# Changing a minibinder against ALG13, trial by trial

The starting design is an 83-residue, four-helix minibinder set against isoform 2 of ALG13, a UDP-N-acetylglucosamine transferase subunit. All structures and binding effects described here are computed predictions, not measurements.

Target: MKCVFVTVGTTSFDDLIACVSAPDSLQKIESLGYNRLILQIGRGTVVPEPFSTESFTLDVYRYKDSLKEDIQKADLVISHAGAGSCLETLEKGKPLVVVINEKLMNNHQLELAKQLHKEGHLFYCTCSTLPGLLQSMDLSTLKCYPPGQPEKFSAFLDKVVGLQK

Starting design: SYEYIINLVRGFLENPGGHENIRKIIRELEKMSKTKDQIYSIKELYRLFEKIKKSKDEEEKDELIEQFFDVLFYLAMALGLMN

Structure prediction before any mutation:
């Protein structure tokens, strides 16, 4: 059983959801050996109809208290370029494709994606280039991301705001 | 966890009672920021915070909050606070 998890965080990325849920994209994902696609669509207005066949399942939701379980279950994560989503995915050792939203001019997102790609940790693309990347990419070339220490930053934040233990 | 950080800071950004905590966080990061890139990131955090406070559109506010986290995590990594 192999699962693709698509996430856009708390925002909307209708172009991505439309792209991955198009019939051609679903057929391609299944042909690559995946039998489940989970779409976390946030505020999006493109809401694909969930379905289940004997060979493939499409699930759709907007929000959960935590995405941890869906990331952990995934064999591939396709994510918007939010830094939190990218870092959480990489820390769990999951293959990651980052899709840049060309309508957003966010230099920090693009620079982070480029840096992590240069280091061999992820692939990145746009919605228009995502289908080609799925066909051509070799996930076995991805390098393990070194463990981060988010607890250091949470401790710093707790101290600054007066929640320290 | 990254999730804890996101929930904590988002709570401060979305509630006026939490805005002083956002100011404290940015000020402490500013004290640690030395390079031009780090100082630019501080200016971006202040700019985004002001826009979040003024936003009347929920979709715009969510986008601004996402950008705030992008800058925040970038700066925290640059300062060695998450690695």

The binder's first two helices lie along the target helix running from Pro150 to Val161. Its fourth helix reaches across target Thr11, Ala83, Leu87 and His108, and its tail rests against target Phe153. Each trial is compared with the parent sequence, the best design so far.

## Trial 1: Lys24Arg

Lys24, on the binder's second helix, only grazes target Val160. Arginine comes out level in the prediction and is not kept. It brushes target Val160 and Val161, nonpolar residues that offer its charge no partner.

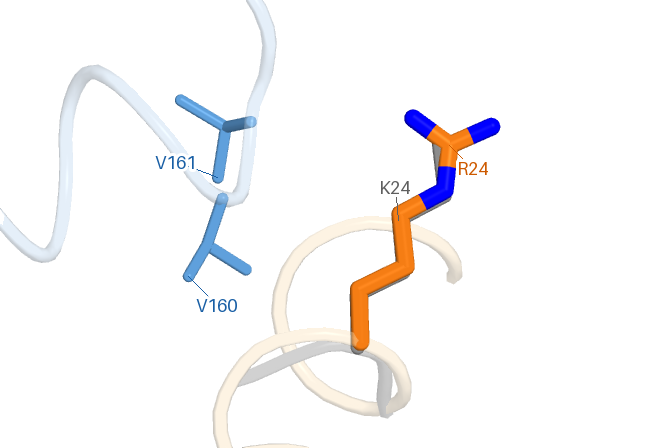
Lys24Arg near target Val160 and Val161, with the old side chain gray, the new one orange and target residues blue. Throughout, dashed lines are the polar contacts of just the one model drawn; the text counts only contacts that most of the models share.

## Trial 2: Ile6His

In the binder's first helix, Ile6 lightly touches target Gly84. The change comes out behind in the prediction and is dropped. Histidine finds no lasting contact, and its polar ring may suit this spot less well than an aliphatic side chain.

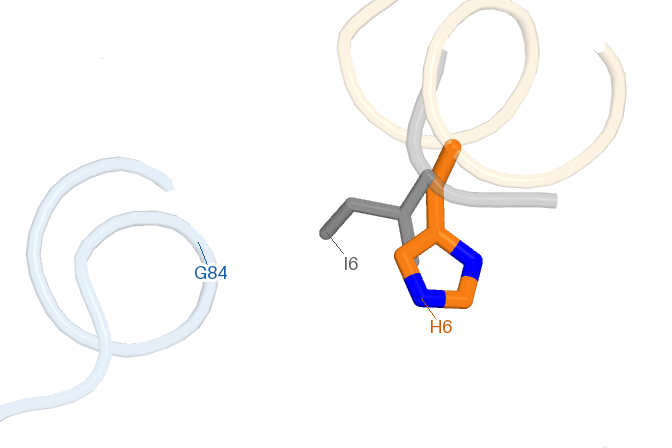
Ile6His beside target Gly84.

## Trial 3: Lys24Tyr

Binder Lys24, at the fringe of target Val160, now becomes aromatic. The prediction is unchanged, so lysine stays. Tyrosine rests against target Gln164, but this peripheral contact seems to add little.

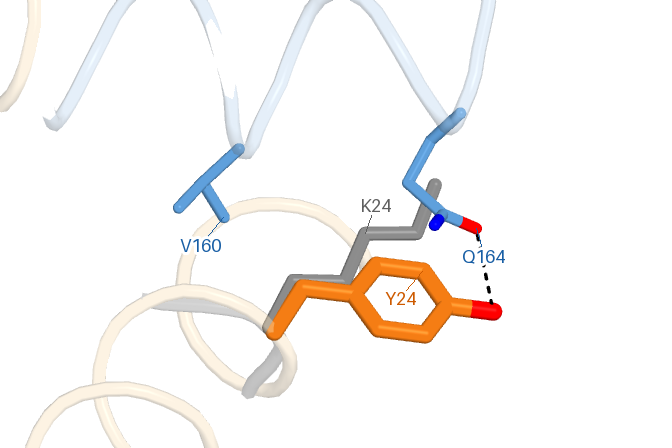
Lys24Tyr with target Val160 and Gln164.

## Trial 4: Arg10Ala

Binder Arg10 lies against target Thr10 and hydrogen bonds to it. Alanine comes out even in the prediction and is not adopted. The contact disappears at no apparent cost, perhaps because water can replace an exposed hydrogen bond.

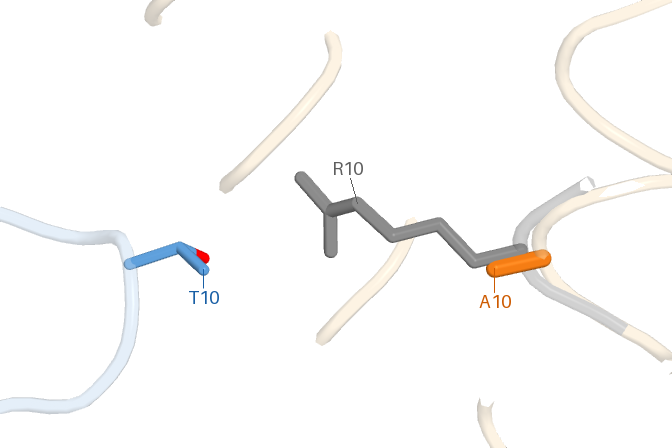
Arg10Ala next to target Thr10.

## Trial 5: Glu28Tyr

From the binder's second helix, Glu28 leans on target Phe156 and Val160. The two designs tie in the prediction, and the parent sequence stands. Tyrosine covers the same residues, suggesting that glutamate's carbon atoms already supply enough packing.

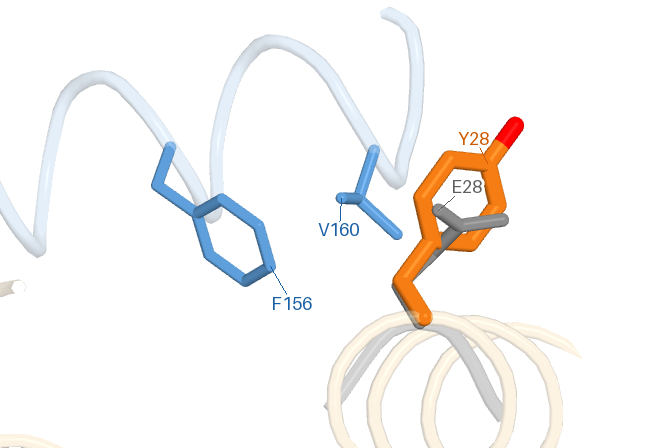
Glu28Tyr over target Phe156 and Val160.

## Trial 6: Met82Phe

Met82, in the binder's tail, touches target Phe153 and makes a backbone hydrogen bond with target Gln149. Phenylalanine comes out level in the prediction and is set aside. It preserves both interactions and also reaches target Pro150, so either large nonpolar side chain appears to serve.

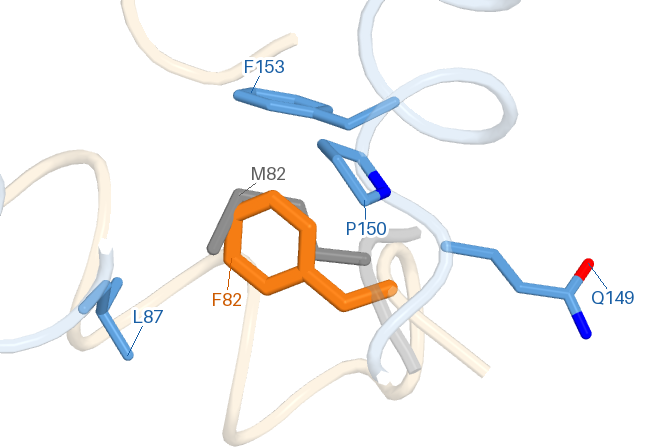
Met82Phe among target Leu87, Gln149, Pro150 and Phe153.

## Trial 7: Tyr2Phe + Leu72Trp

Binder Tyr2 sits against target Leu87, Glu88, Glu91 and Pro150, while binder Leu72 meets target Phe153. The pair makes no clear difference in the prediction, and neither change is kept. Phe2 trades target Glu88 for Tyr145 and hydrogen bonds through its backbone to Glu91. Trp72 extends to target Leu157. The tie could reflect two neutral changes or two that cancel.

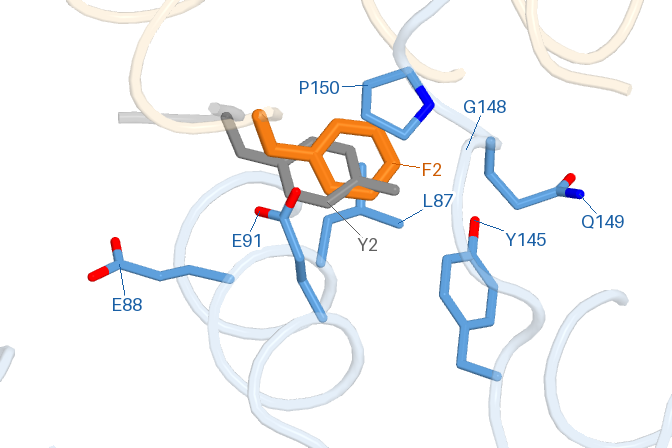
Tyr2Phe with target Leu87, Glu88, Glu91, Tyr145 and Pro150.

## Trial 8: Lys24Tyr + Asp70Glu

Binder Lys24 skims target Val160. Asp70, on the binder's fourth helix, hydrogen bonds to target Asn106, Gln109 and the backbone of Ala83. This pair falls behind in the prediction and is discarded.

Tyr24 still only skims the target, and Glu70 keeps the bond to Gln109 but loses those to Ala83 and Asn106. Since Lys24Tyr alone was neutral, Asp70Glu is the likely cause. An extra methylene probably carries the carboxylate past its partners.

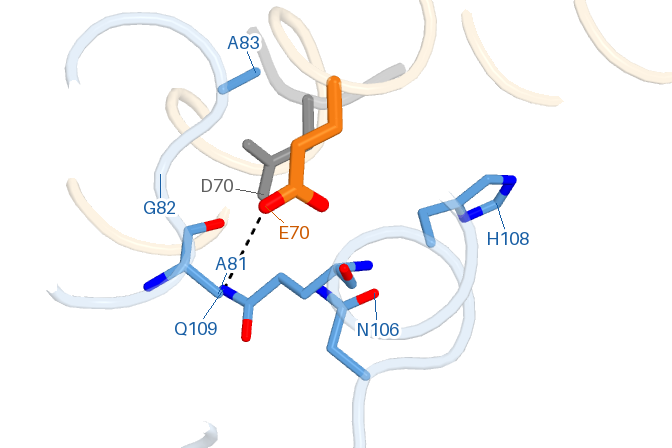
Asp70Glu near target Ala83, Asn106 and Gln109.

## Trial 9: Leu72Val

Binder Leu72 rests on target Phe153. Shortening it leaves the prediction about where it was, and leucine remains. Valine still reaches the ring, so a smaller hydrophobic residue seems sufficient.

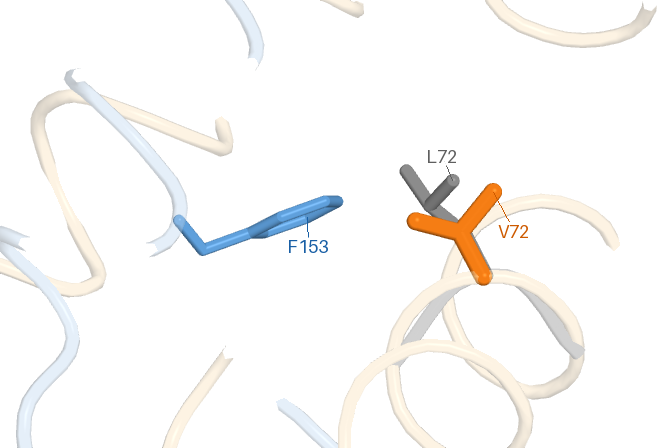
Leu72Val against target Phe153.

## Trial 10: Glu28Ile + Glu66Gln

Binder Glu28 covers target Phe156 and Val160, and binder Glu66 lies against target Thr11. Together the changes come out behind in the prediction and are not retained.

Ile28 holds the same contacts, whereas Gln66 only brushes target Thr11, His80, Gly82, Ala83 and Gln109. Losing the charge beside this polar patch may matter. However, isoleucine is also less suited to a helix than glutamate, and the effects cannot be separated.

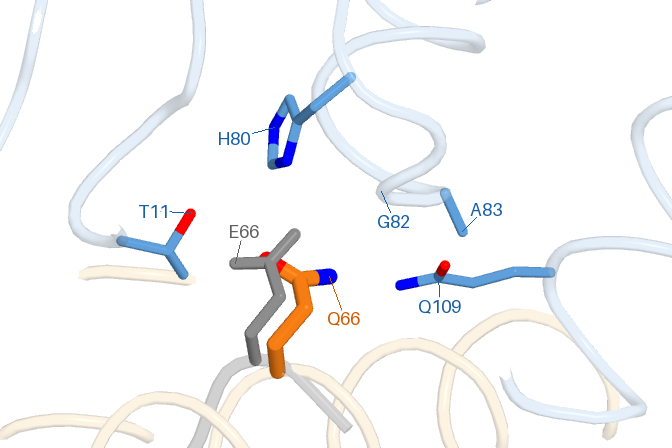
Glu66Gln with target Thr11, His80, Gly82, Ala83 and Gln109.

## Trial 11: Tyr40Arg + Glu58Asn

Binder Tyr40 has slight contact with target His108, as does binder Glu58 with target Arg43. The result is a draw in the prediction, leaving the parent sequence in place. Arg40 makes no persistent contact and Asn58 remains marginal, consistent with neither position contributing much here.

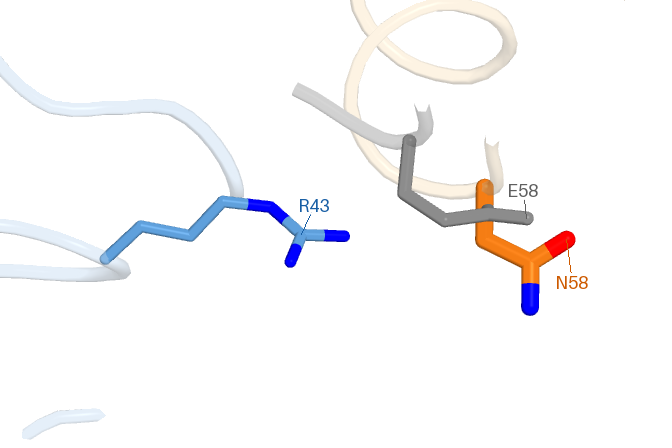
Glu58Asn beside target Arg43.

## Trial 12: Phe12Ile + Val71Ala

Phe12, in the binder's first helix, contacts target Val161. Val71, in the fourth, contacts target His108. The pair comes out ahead in the prediction, and both changes enter the parent sequence.

Ile12 now scarcely reaches Val161, while Ala71 still meets His108. On the binder's third helix, Tyr40 settles against His108 and Ser41 hydrogen bonds to it. Alanine may leave more room around the histidine, and it favors helices. Yet those contacts also appeared in a neutral trial, so they do not fully explain the gain, and neither change can be credited alone.

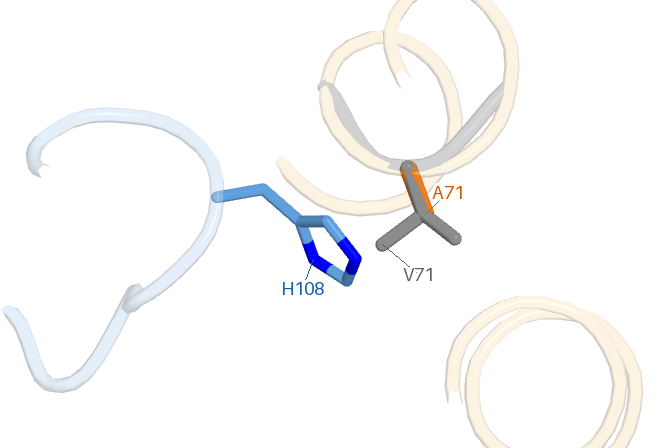
Val71Ala against target His108.

## Trial 13: Glu59Lys + Ala71Leu

In the new parent sequence, Glu59 lies against target Arg43 and Ala71 against target His108. The prediction puts this variant behind, so it is dropped.

Lys59 leaves Arg43 and grazes target Ser12. Leu71 still touches His108, but binder Tyr40, Ser41 and Glu44 all lose their hold on that residue. Repulsion between lysine and arginine, crowding by leucine, or both could be responsible.

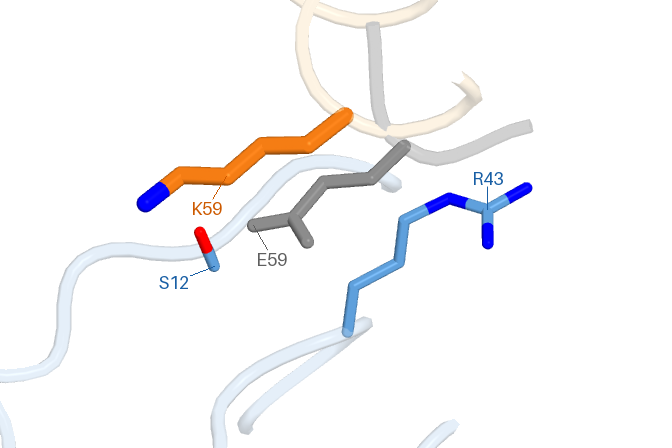
Glu59Lys near target Ser12 and Arg43.

## Trial 14: Leu29Arg + Glu44Ile

Binder Leu29 presses on target Phe156, and binder Glu44 on target His108. This design comes out far behind in the prediction and is discarded.

Arg29 still contacts Phe156, but brings a charge into a hydrophobic patch, which is probably costly. Ile44 hardly reaches His108, and binder Tyr40 and Ser41 let go of it too. With two regions disturbed, the loss cannot be assigned to one change.

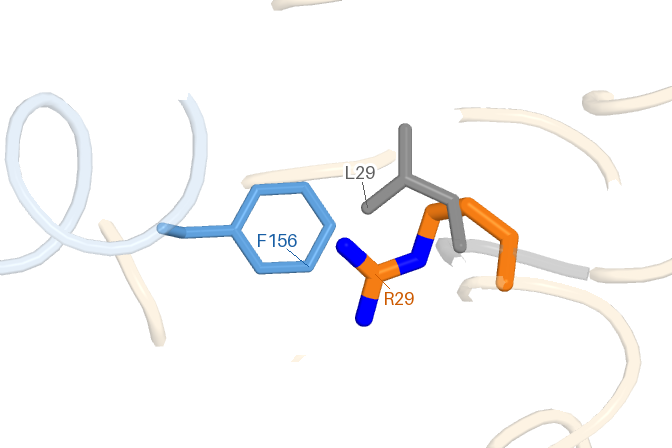
Leu29Arg at target Phe156, with the old binder laid onto the new pose.

## Trial 15: Ile6His + Met82Asn

Binder Ile6 just reaches target Gly84, while binder Met82 touches target Phe153 and bonds to the backbone of target Gln149. In the prediction the pair lands far behind, and the parent sequence holds.

His6 again has no stable contact. Asn82 retains the backbone bond but no longer covers Phe153, which phenylalanine did in its neutral trial. Ile6His alone cost less on the earlier parent sequence, so losing nonpolar bulk at position 82 probably adds to the penalty.

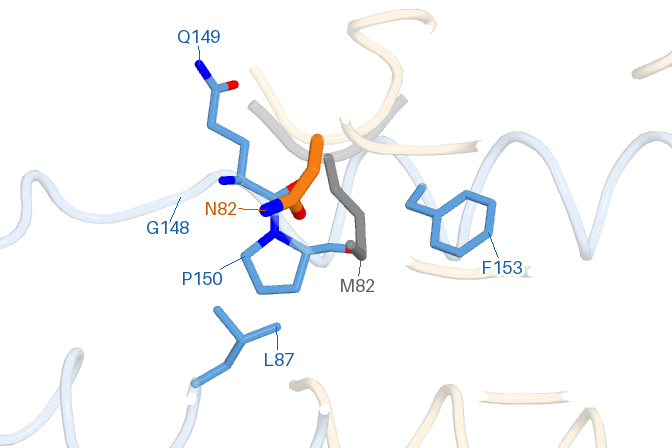
Met82Asn among target Leu87, Gln149, Pro150 and Phe153.

## Trial 16: Asn21Val + Asp70Phe

Binder Asn21 sits on target Val161, and binder Asp70 hydrogen bonds to target Ala83, Asn106 and Gln109. The variant comes out behind in the prediction and is not carried forward.

Val21 keeps its contact. Phe70 lies against target Ala81, Ala83 and Leu112, but its ring cannot accept the aspartate's hydrogen bonds. As with glutamate, their loss is the likely reason, though Asn21Val may contribute.

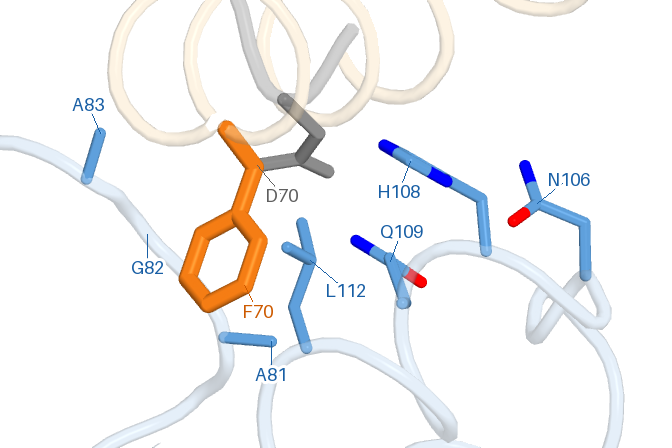
Asp70Phe with target Ala81, Ala83, Asn106, Gln109 and Leu112.

## Trial 17: Leu8Phe

Binder Leu8 loosely borders target Leu157, Asp158 and Leu163. Phenylalanine comes out level in the prediction, so leucine stays. The ring fits against target Leu157, Val161 and Leu163, but binder Tyr4, Ile25 and Glu28 each lose some packing, which may offset the gain.

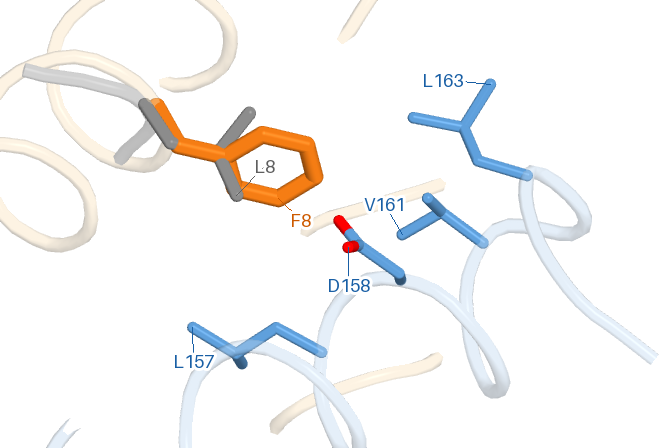
Leu8Phe beside target Leu157, Asp158, Val161 and Leu163.

## Trial 18: Tyr2Phe

In the current parent sequence, Tyr2 touches target Leu87, Glu91 and Pro150. Removing its hydroxyl puts the design ahead in the prediction, and the change is kept.

Phe2 preserves those contacts, adds target Tyr145 and Gln149, and makes a backbone hydrogen bond to Glu91. Nearby, binder Ile6 settles against target Gly84 and Glu88. The plain ring probably nestles better into this pocket. Its earlier tie may reflect the accompanying Leu72Trp or the different parent sequence.

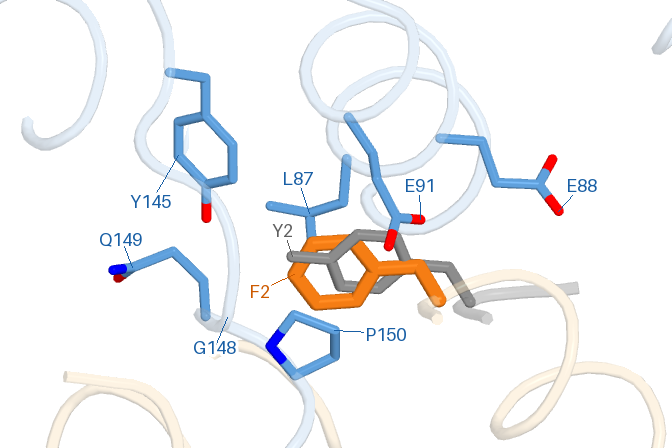
Tyr2Phe with target Leu87, Glu91, Tyr145, Gln149 and Pro150.

## The resulting design

The best design carries Tyr2Phe + Phe12Ile + Val71Ala. It comes out far ahead of the start in the prediction, with a confidently modelled interface.

Final design: SFEYIINLVRGILENPGGHENIRKIIRELEKMSKTKDQIYSIKELYRLFEKIKKSKDEEEKDELIEQFFDALFYLAMALGLMN

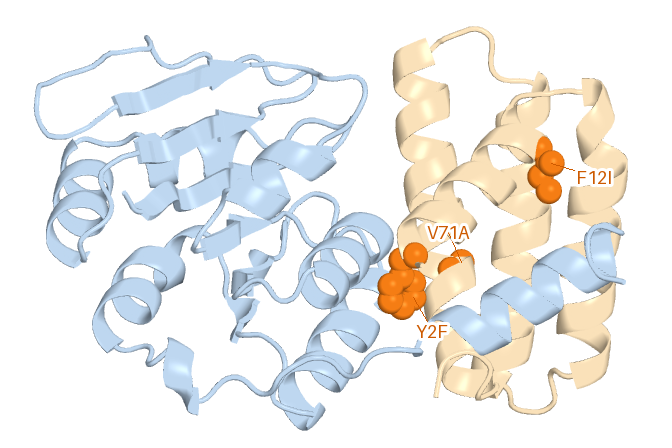
The final complex, with the target pale blue, the binder pale orange and side chains that differ from the start as orange spheres.

## What this target wants from a binder

The predictions favor nonpolar cover along the target helix bearing Phe153, Phe156, Leu157 and Val161. Binder Ile5, Ile25, Leu29, Met32, Leu72, Phe73, Leu81 and Met82 supply it, although several were never varied. They also favor phenylalanine at binder position 2, between target Leu87, Tyr145 and Pro150, and isoleucine over histidine at position 6.

At the polar patch of target Ala83, Asn106 and Gln109, the short carboxylate of binder Asp70 is preferred, with binder Glu66 bonding nearby to target His80 and Gln109. A small residue at binder position 71 appears to suit target His108, though its gain came together with Ile12.

The predictions argue against lengthening Asp70 or making it aromatic. On evidence from paired changes, they also discourage charge at binder position 29, a small polar residue at 82, lysine at 59 and disturbing the binder residues around target His108. Extra bulk at binder positions 8, 24 and 28 brings no predicted benefit.